The target is a SWIM zinc finger protein from Desulfallas thermosapovorans, or possibly one domain of it. The site is mostly helical, a patch of nonpolar side chains bordered by charged ones, and the binder is a nanobody of 113 residues.

Target sequence: MLRRLLGKVDDGRFGRALAGMQAGWQWECKERKAGYVEGYVKHGSKQYMVVIERRGRGGTARCSCEDAVKRGVLCKHIAFAAMSELGLAAAARSAHRQLQVLGR

Starting nanobody: DVQLVESGGGLVQPGGSLRLSCAASESILSSEWMAWYRQGPGEQRELVAVIRRTGATFYADSVKGRFTISRDNAKNMVYLLMSNLRPEDTAVYYCNRDNNTPWGQGTQVTVSS

Predicted complex (target, then binder):
């Protein structure tokens, strides 16, 4: 469960994932199936592979970034991927965009 | 699905304060986060504030120090206390949660002289 996984992310990395969201990071999901999500977190020329797999009621995750590989932690990229799948970063998904009011 | 109803918006002068409320139709205890977003005319919806289940809070830089998010799990309520309001805070404000919940109608905040 993505929600339980995200709940294990420390507040610092959670905050850095939010900062990434506002800085225009992108989550590109490559595969989504029952109990499995795989994709890339991208910003500029950098990308990091993230895999999240179900384990019981929660999940395990890995990322290709140095923080995850060397420290075995739920890094900011894993947090960003989970947030994106849960819709925290969902931009307006309106089928309609209103024209900007021309008063300038 | 959980329904979220925003209220508390209105017309206020610059420097004023408002408290927005978000009422949830079901328990919010299972949500890892609750959040406020806003959308100005012709703009994309932007994240304003987030509160985690643990109580940790996060804010957009444009509102940090002026806005406070809080939650009352017993009442299924989320609040946004807005202080020192500026004209650029004019927007429709929406709350949401960690489950791709459809957006509500929001509540309009207008900051004008």
């Amino acid at each position: 469960m993505l929600r339980r996984l995200l709940g294990k992310v420390d507040d610092g990395r959670f905050g850095r994932a939010l900062a990434g969201m506002q800085a225009g990071w992108q989550w590109e999901c490559k595969e989504r199936k029952a109990g499995y999500v795989e994709g890339y977190v991208k910003h500029g020329s950098k990308q990091y592979m993230v895999v999240i797999e179900r384990r019981g009621r929660g999940g395990t995750a890995r990322c290709s970034c140095e923080d995850a590989v060397k420290r075995g932690v739920l890094c900011k990229h894993i947090a960003f991927a989970a947030m994106s799948e849960l819709g925290l970063a969902a931009a307006a998904r309106s089928a309609h965009r209103q024209l900007q009011v021309l008063g300038r | 699905d959980v329904q979220l109803v925003e209220s508390g918006g209105g017309l206020v002068q610059p420097g004023g304060s408002l408290r927005l409320s978000c009422a949830a139709s079901e328990s919010i205890l299972s949500s890892e986060w609750m959040a406020w977003y806003r959308q100005g005319p012709g703009e994309q919806r932007e994240l304003v504030a987030v509160i985690r289940r643990t109580g940790a809070t996060f804010y957009a830089d444009s509102v940090k120090g002026r806005f406070t998010i809080s939650r009352d799990n017993a009442k299924n309520m989320v609040y946004l206390l807005m202080s020192n309001l500026r004209p650029e805070d004019t927007a429709v404000y929406y709350c949401n949660r960690d489950n791709n919940t459809p957006w509500g109608q929001g509540t309009q905040v207008t900051v004008s002289s």

Every structure and every effect on binding described here is predicted by computation, not measured. Residues are numbered sequentially along each chain, without an antibody numbering scheme.

At the start, the nanobody's W33, V50 and F58 gather around target F14. Its CDR2 also engages target D11, while CDR3 reaches target R3, L86 and G87. Each round mutates the parent, the best design so far, and is judged against it.

## Round 1: positions 52 and 98

The binder changes from R to M at position 52 and from D to Y at position 98. R52 forms a salt bridge with target D11, hydrogen bonds to the backbone of L6 and V9, and rests against F14. D98 pairs with target R3.

Predicted affinity falls sharply, and the variant has no reliable placement. Both mutations remove a charge pair, so either could be responsible.

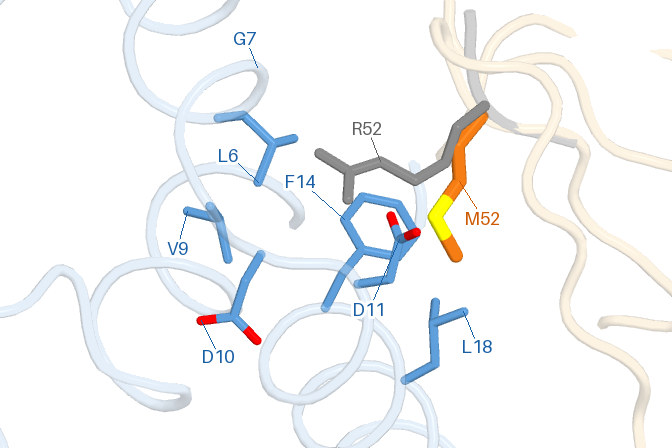
R to M at position 52, overlaid on the parent's pose near target L6, V9, D11 and F14, with the old side chain gray, the new one orange and target residues blue. Only one of the repeated predictions is pictured each time, with dashes for its possible hydrogen bonds; only those that persist from model to model count as bonds in the text.

## Round 2: position 52

A single mutation, R to F at position 52, replaces the arginine that contacts target L6, V9, D11 and F14.

It is predicted to be severely damaging, leaving the binding mode uncertain. A phenyl ring could lie against F14, but it cannot donate hydrogen bonds or balance the charge of D11.

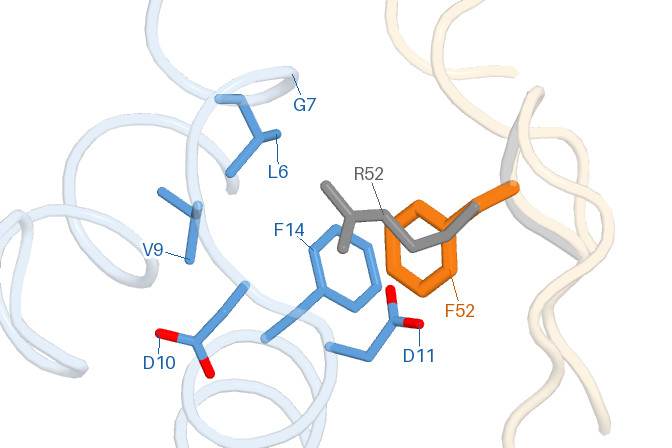
R to F at position 52, overlaid on the parent's pose beside target V9, D11 and F14.

## Round 3: position 52

R to G at position 52 removes the side chain that reaches target D11 and the nearby backbone.

The variant greatly underperforms in silico and finds no dependable pose. Glycine adds no bulk that could clash, which suggests that the arginine's own interactions are needed, although extra backbone flexibility may also matter.

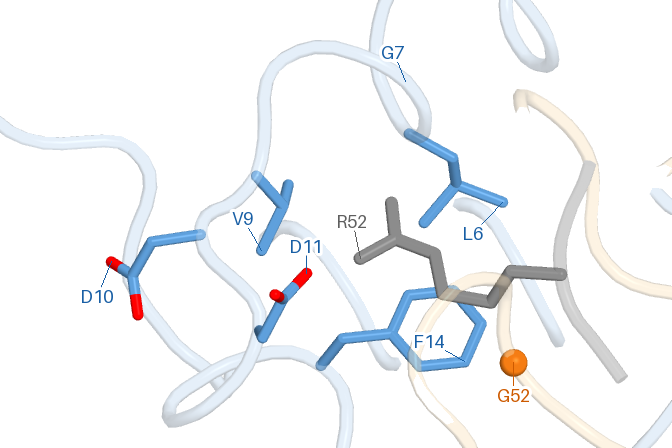
R to G at position 52, with target L6, V9, D11 and F14.

## Round 4: position 52

R to Y at position 52 puts a ring and a hydroxyl in place of the group that bonds to target L6, V9 and D11.

This is expected to reduce affinity greatly, and no convincing complex emerges. A neutral hydroxyl is probably a poor substitute for a guanidinium group, which is charged and donates hydrogen bonds in several directions.

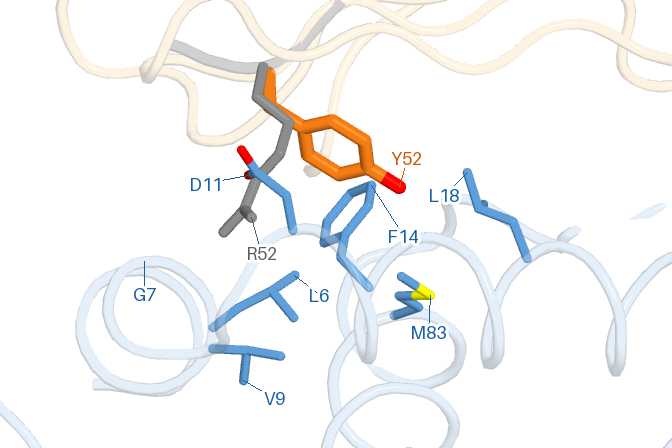
R to Y at position 52, overlaid on the parent's pose near target L6, D11 and F14.

## Round 5: positions 30 and 32

CDR1 changes from S to T at position 30 and from E to Q at position 32. The backbone of S30 hydrogen bonds to target R3, and E32 leans on target L6.

The pair is predicted to be tolerated, with about the same result as the parent, which is kept. T30 retains the backbone bond, and Q32 now meets target R3 and G7. The pose shifts: binder T54 gains a hydrogen bond to target D11, while binder N99 and N100 lose their backbone bonds to target L86. These gains and losses may cancel.

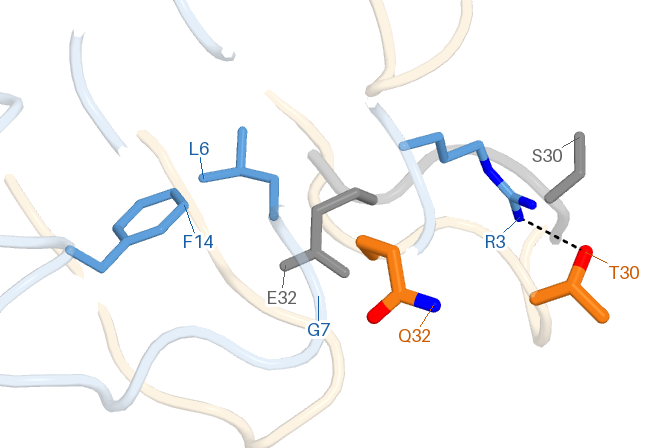
S to T at position 30 and E to Q at position 32, with target R3, L6 and G7.

## Round 6: positions 32 and 58

E to Y at position 32 accompanies F to D at position 58. E32 touches target L6, and the F58 ring lies across target D11, F14, G15 and L18.

Predicted affinity drops steeply, with no trustworthy pose. Aspartate would give up the ring's nonpolar contact and bring a negative charge near D11, a plausible cause, though the tyrosine may contribute.

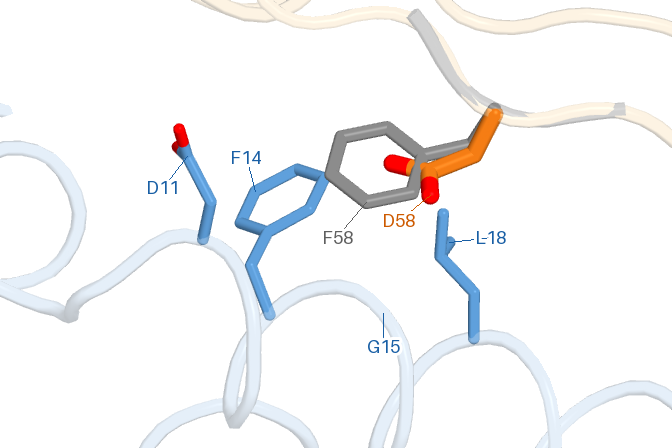
F to D at position 58, overlaid on the parent's pose against target D11, F14, G15 and L18.

## Round 7: position 52

R to W at position 52 brings the largest side chain to the spot where arginine meets target L6, V9, D11 and F14.

The mutation is predicted to be highly damaging, and the binder cannot be placed with confidence. Since small, large and polar aromatic replacements all fare alike, the position appears to need arginine's combination of reach, charge and hydrogen bonding.

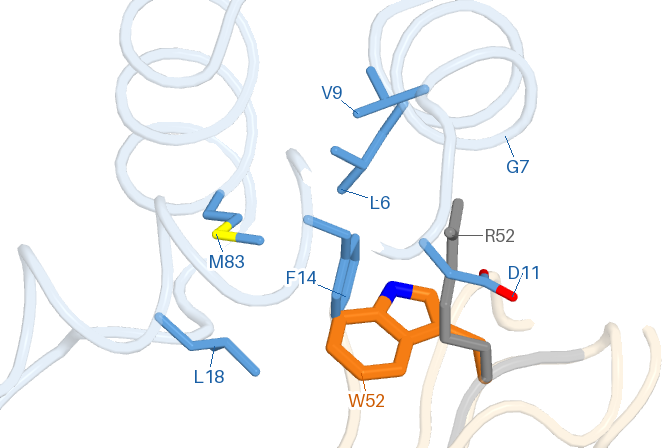
R to W at position 52, overlaid on the parent's pose near target V9, D11 and F14.

## Round 8: position 98

D to Y at position 98 is now made alone. The aspartate sits against target R3 and forms a salt bridge with it.

The variant outperforms the parent in silico and takes its place. Y98 still lies against R3 in a shifted pose, but the salt bridge is gone, as is the backbone bond between binder N100 and target L86. Aromatic rings often associate well with arginine, yet the contacts do not clearly explain the gain. The result does point to the methionine at position 52 as the problem in round 1.

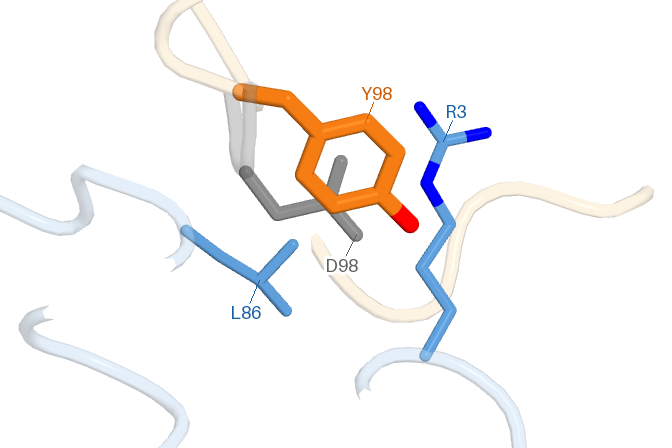
D to Y at position 98, with target R3 and L86.

## Round 9: positions 59 and 100

The mutations are Y to F at position 59 and N to S at position 100. In the parent, Y59 only grazes target Q22, and N100 only grazes target R3.

Together they are expected to enhance affinity, and both pass into the new parent. F59 makes no lasting contact, while S100 nestles against target G87 and hydrogen bonds to its backbone. The pose moves again: binder L47 meets target Q22, Y98 leaves target R3 for L86, and binder A56 loses touch with target D11. A small polar residue may suit the close approach that a glycine allows, but neither mutation is tested alone.

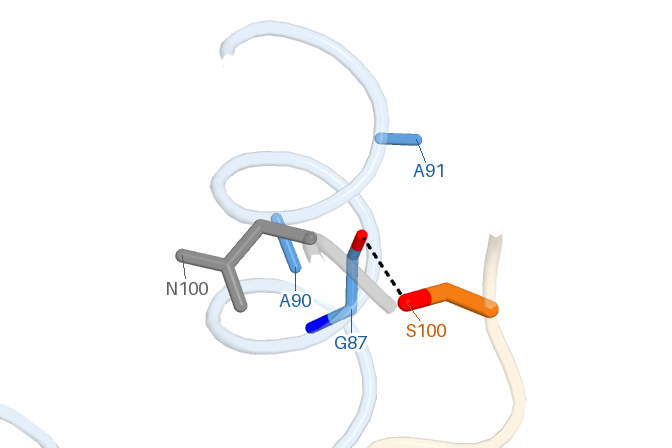
N to S at position 100 beside target G87, A90 and A91, with the old binder overlaid on the new pose.

## Round 10: positions 52 and 58

R to M at position 52 is combined with F to G at position 58. Both original residues contact target D11 and F14; R52 also bonds to the L6 and V9 backbone, and F58 covers G15 and L18.

The design falls far behind in silico, with no credible pose. Methionine cannot reproduce the polar bonds and glycine offers no covering surface, so CDR2 probably loses much of its hold.

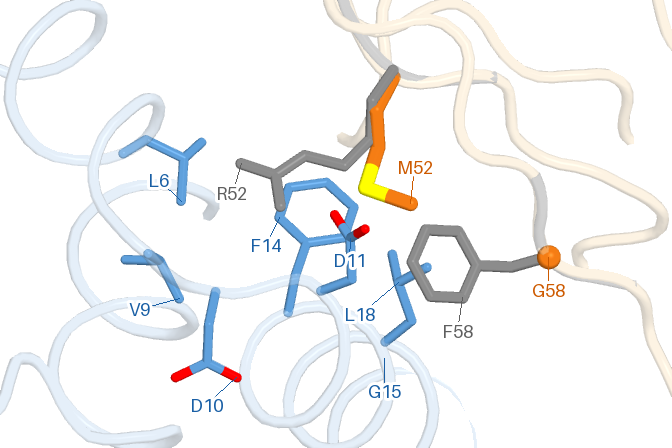
R to M at position 52 and F to G at position 58, overlaid on the parent's pose around target D11, F14 and L18.

## Round 11: positions 98 and 100

CDR3 changes from Y to L at position 98 and from S to Y at position 100. Y98 rests on target L86 and A90, and S100 bonds to the backbone of target G87.

The pair is expected to reduce affinity by a wide margin. In an altered pose, L98 contacts target F14 and L18, and Y100 contacts R3 and L86. The bond to G87 disappears, binder E32 leaves target L6, and binder A56 returns to target D11. The tyrosine may be too large for the serine's place, although the leucine could also drive the rearrangement.

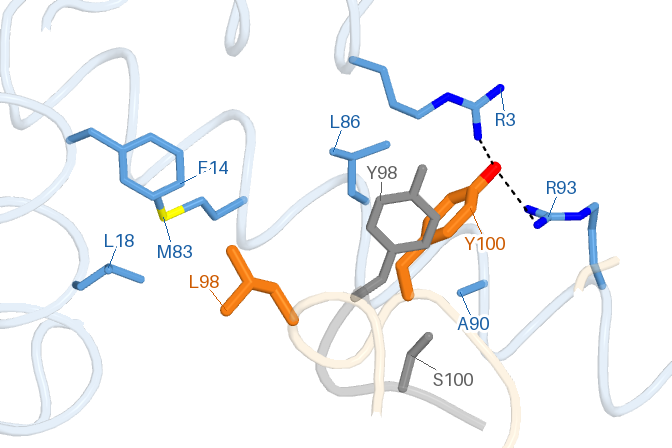
Y to L at position 98 and S to Y at position 100 among target R3, F14, L18 and L86, with the old binder overlaid on the new pose.

## Round 12: positions 50 and 98

V to P at position 50 comes with Y to E at position 98. V50 touches target L18, and Y98 lies against target L86 and A90.

Predicted affinity rises, and this variant becomes the parent. P50 keeps the L18 contact, while E98 lies along target R3 and restores a salt bridge to it. Binder D1 gains a hydrogen bond to target S94 and a salt bridge with target R97, and binder W33 reaches target M21, although S100 loses its hold on target G87. Glutamate's longer reach may suit R3 better than aspartate's, and proline may stiffen the backbone, but their effects cannot be separated.

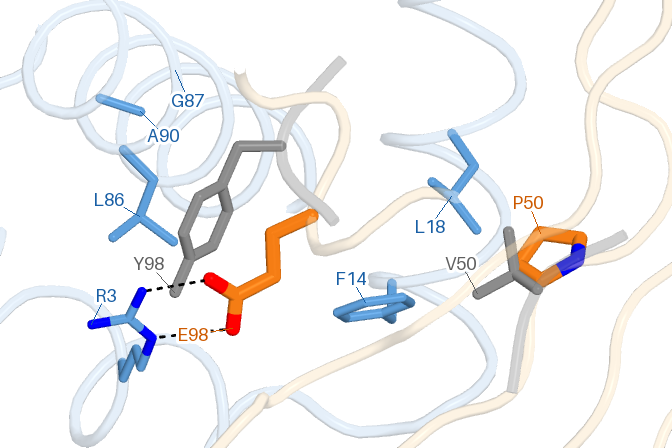
V to P at position 50 and Y to E at position 98, with target R3, L18, L86 and A90.

## Round 13: positions 58 and 100

This round makes F to L at position 58 and S to W at position 100. F58 covers target D11, F14, G15 and L18, whereas S100 now only brushes target L86, G87 and A90.

The combination is predicted to be strongly damaging. W100 presses against L86, G87 and A90, but L58 merely skims D11 and G15. Binder W33 trades target M21 for M83, and binder T101 loses hydrogen bonds to target S94 and the A90 backbone. Leucine seems unable to replace the flat ring, and tryptophan may displace its neighbor T101.

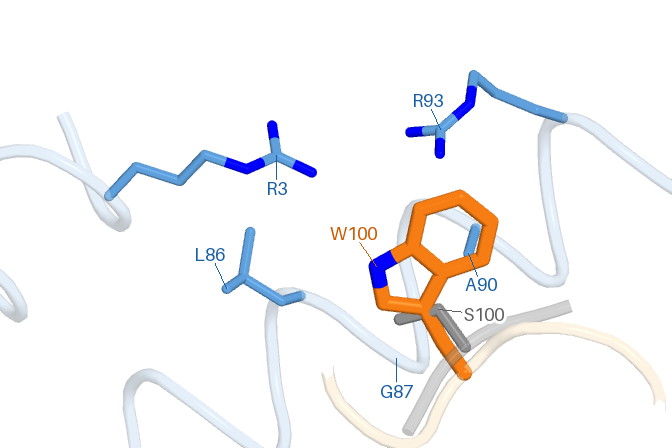
S to W at position 100, with target L86, G87 and A90.

## Round 14: position 98

E to R at position 98 reverses the charge of the side chain paired with target R3.

Predicted affinity falls a long way, and the pose becomes unreliable. Repulsion from R3 is the likely reason, especially with binder R97 already nearby. Because neutral tyrosine serves here in earlier parents, the lost salt bridge alone is a less likely explanation.

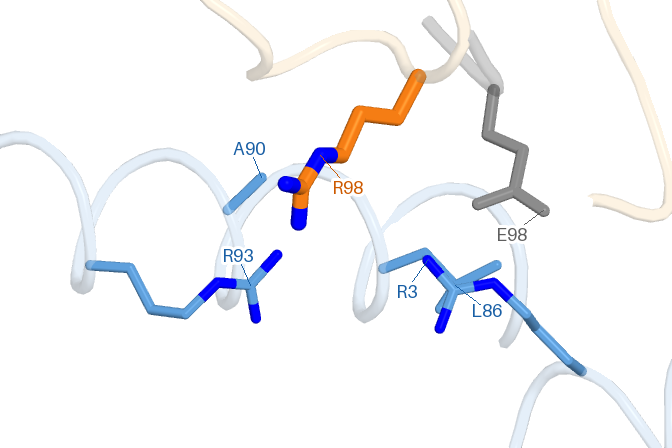
E to R at position 98, overlaid on the parent's pose near target R3 and L86.

## Round 15: position 58

F to N at position 58 swaps the ring over target D11, F14, G15 and L18 for a small amide.

The variant underperforms in silico. N58 has no persistent contact, binder W33 loses target M21, and binder T101 loses its bond to the target A90 backbone. This single mutation suggests that the ring both covers the nonpolar patch and steadies contacts farther away.

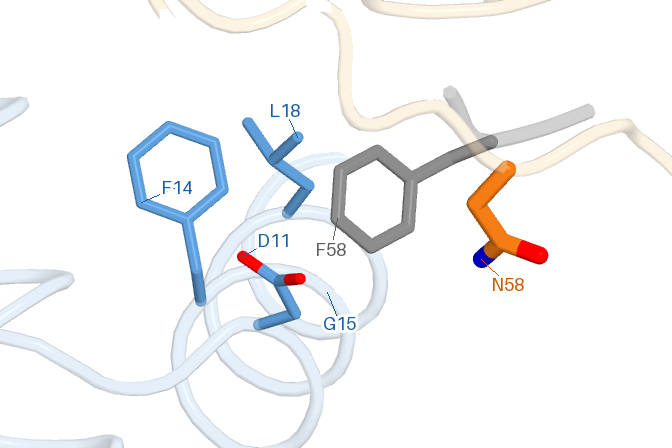
F to N at position 58, with target D11, F14, G15 and L18.

## Round 16: positions 97 and 99

The binder changes from R to Y at position 97 and from N to Q at position 99. Its R97 sits near the like charge of target R3, and N99 touches target M21.

The pair is expected to reduce affinity. Y97 makes only glancing contact with R3, and Q99 stays on M21. Elsewhere, binder W33 loses target M21, F58 loses target L18, and T101 loses its bond to the target A90 backbone. Any relief of repulsion seems outweighed by a looser fit, which either mutation could cause.

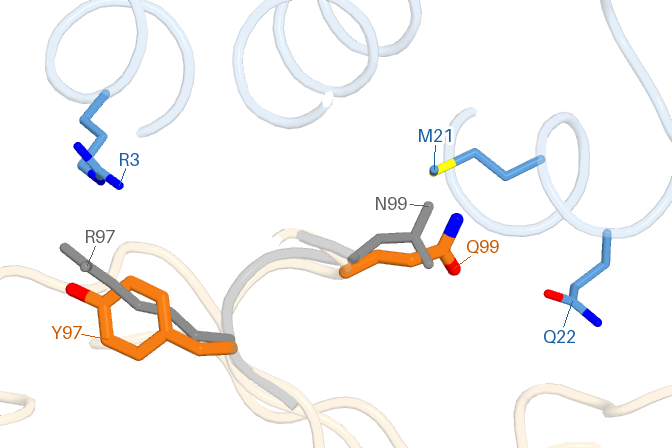
R to Y at position 97 and N to Q at position 99, with target R3, M21 and Q22.

## Round 17: positions 50 and 58

P to K at position 50 is paired with F to R at position 58. Both original residues contact target L18, and F58 also spans D11, F14 and G15.

The design is predicted to lose much of its affinity and has no well-defined pose. Although target D11 is close, long cationic side chains are probably costly to bury against F14 and L18.

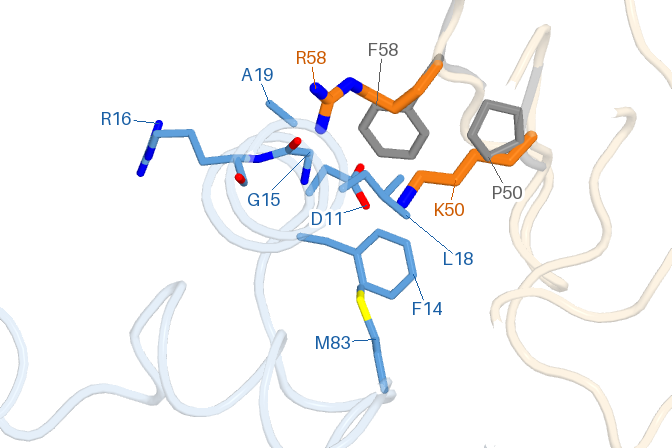
P to K at position 50 and F to R at position 58, overlaid on the parent's pose near target D11, F14 and L18.

## What the target favors

The best design is the one from round 12. It far outperforms the start in silico, with a confidently predicted interface, and carries V to P at position 50, Y to F at position 59, D to E at position 98 and N to S at position 100.

Final nanobody: DVQLVESGGGLVQPGGSLRLSCAASESILSSEWMAWYRQGPGEQRELVAPIRRTGATFFADSVKGRFTISRDNAKNMVYLLMSNLRPEDTAVYYCNRENSTPWGQGTQVTVSS

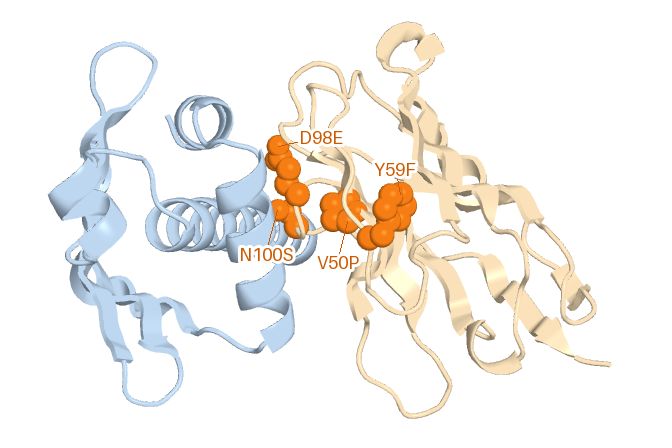
The final complex, with the target pale blue, the binder pale orange and side chains that differ from the start as orange spheres.

The predictions favor a binder anchored by R52, bonded to target D11 and the L6 and V9 backbone, and by the flat ring of F58 across F14, G15 and L18. Binder W33, L47 and a compact nonpolar residue at position 50 extend this cover around target L18. Facing target R3, position 98 can be acidic or aromatic, with glutamate in the best design. Binder D1 and T101, never mutated, add polar bonds to the target helix running from A90 to R97, and conservative changes at positions 30 and 32 are tolerated.

The predictions argue against replacing R52, giving up the ring at position 58, or putting a positive charge at position 98. Bulky aromatics at position 100 and lysine at position 50 also look unfavorable, though they appear only alongside other mutations.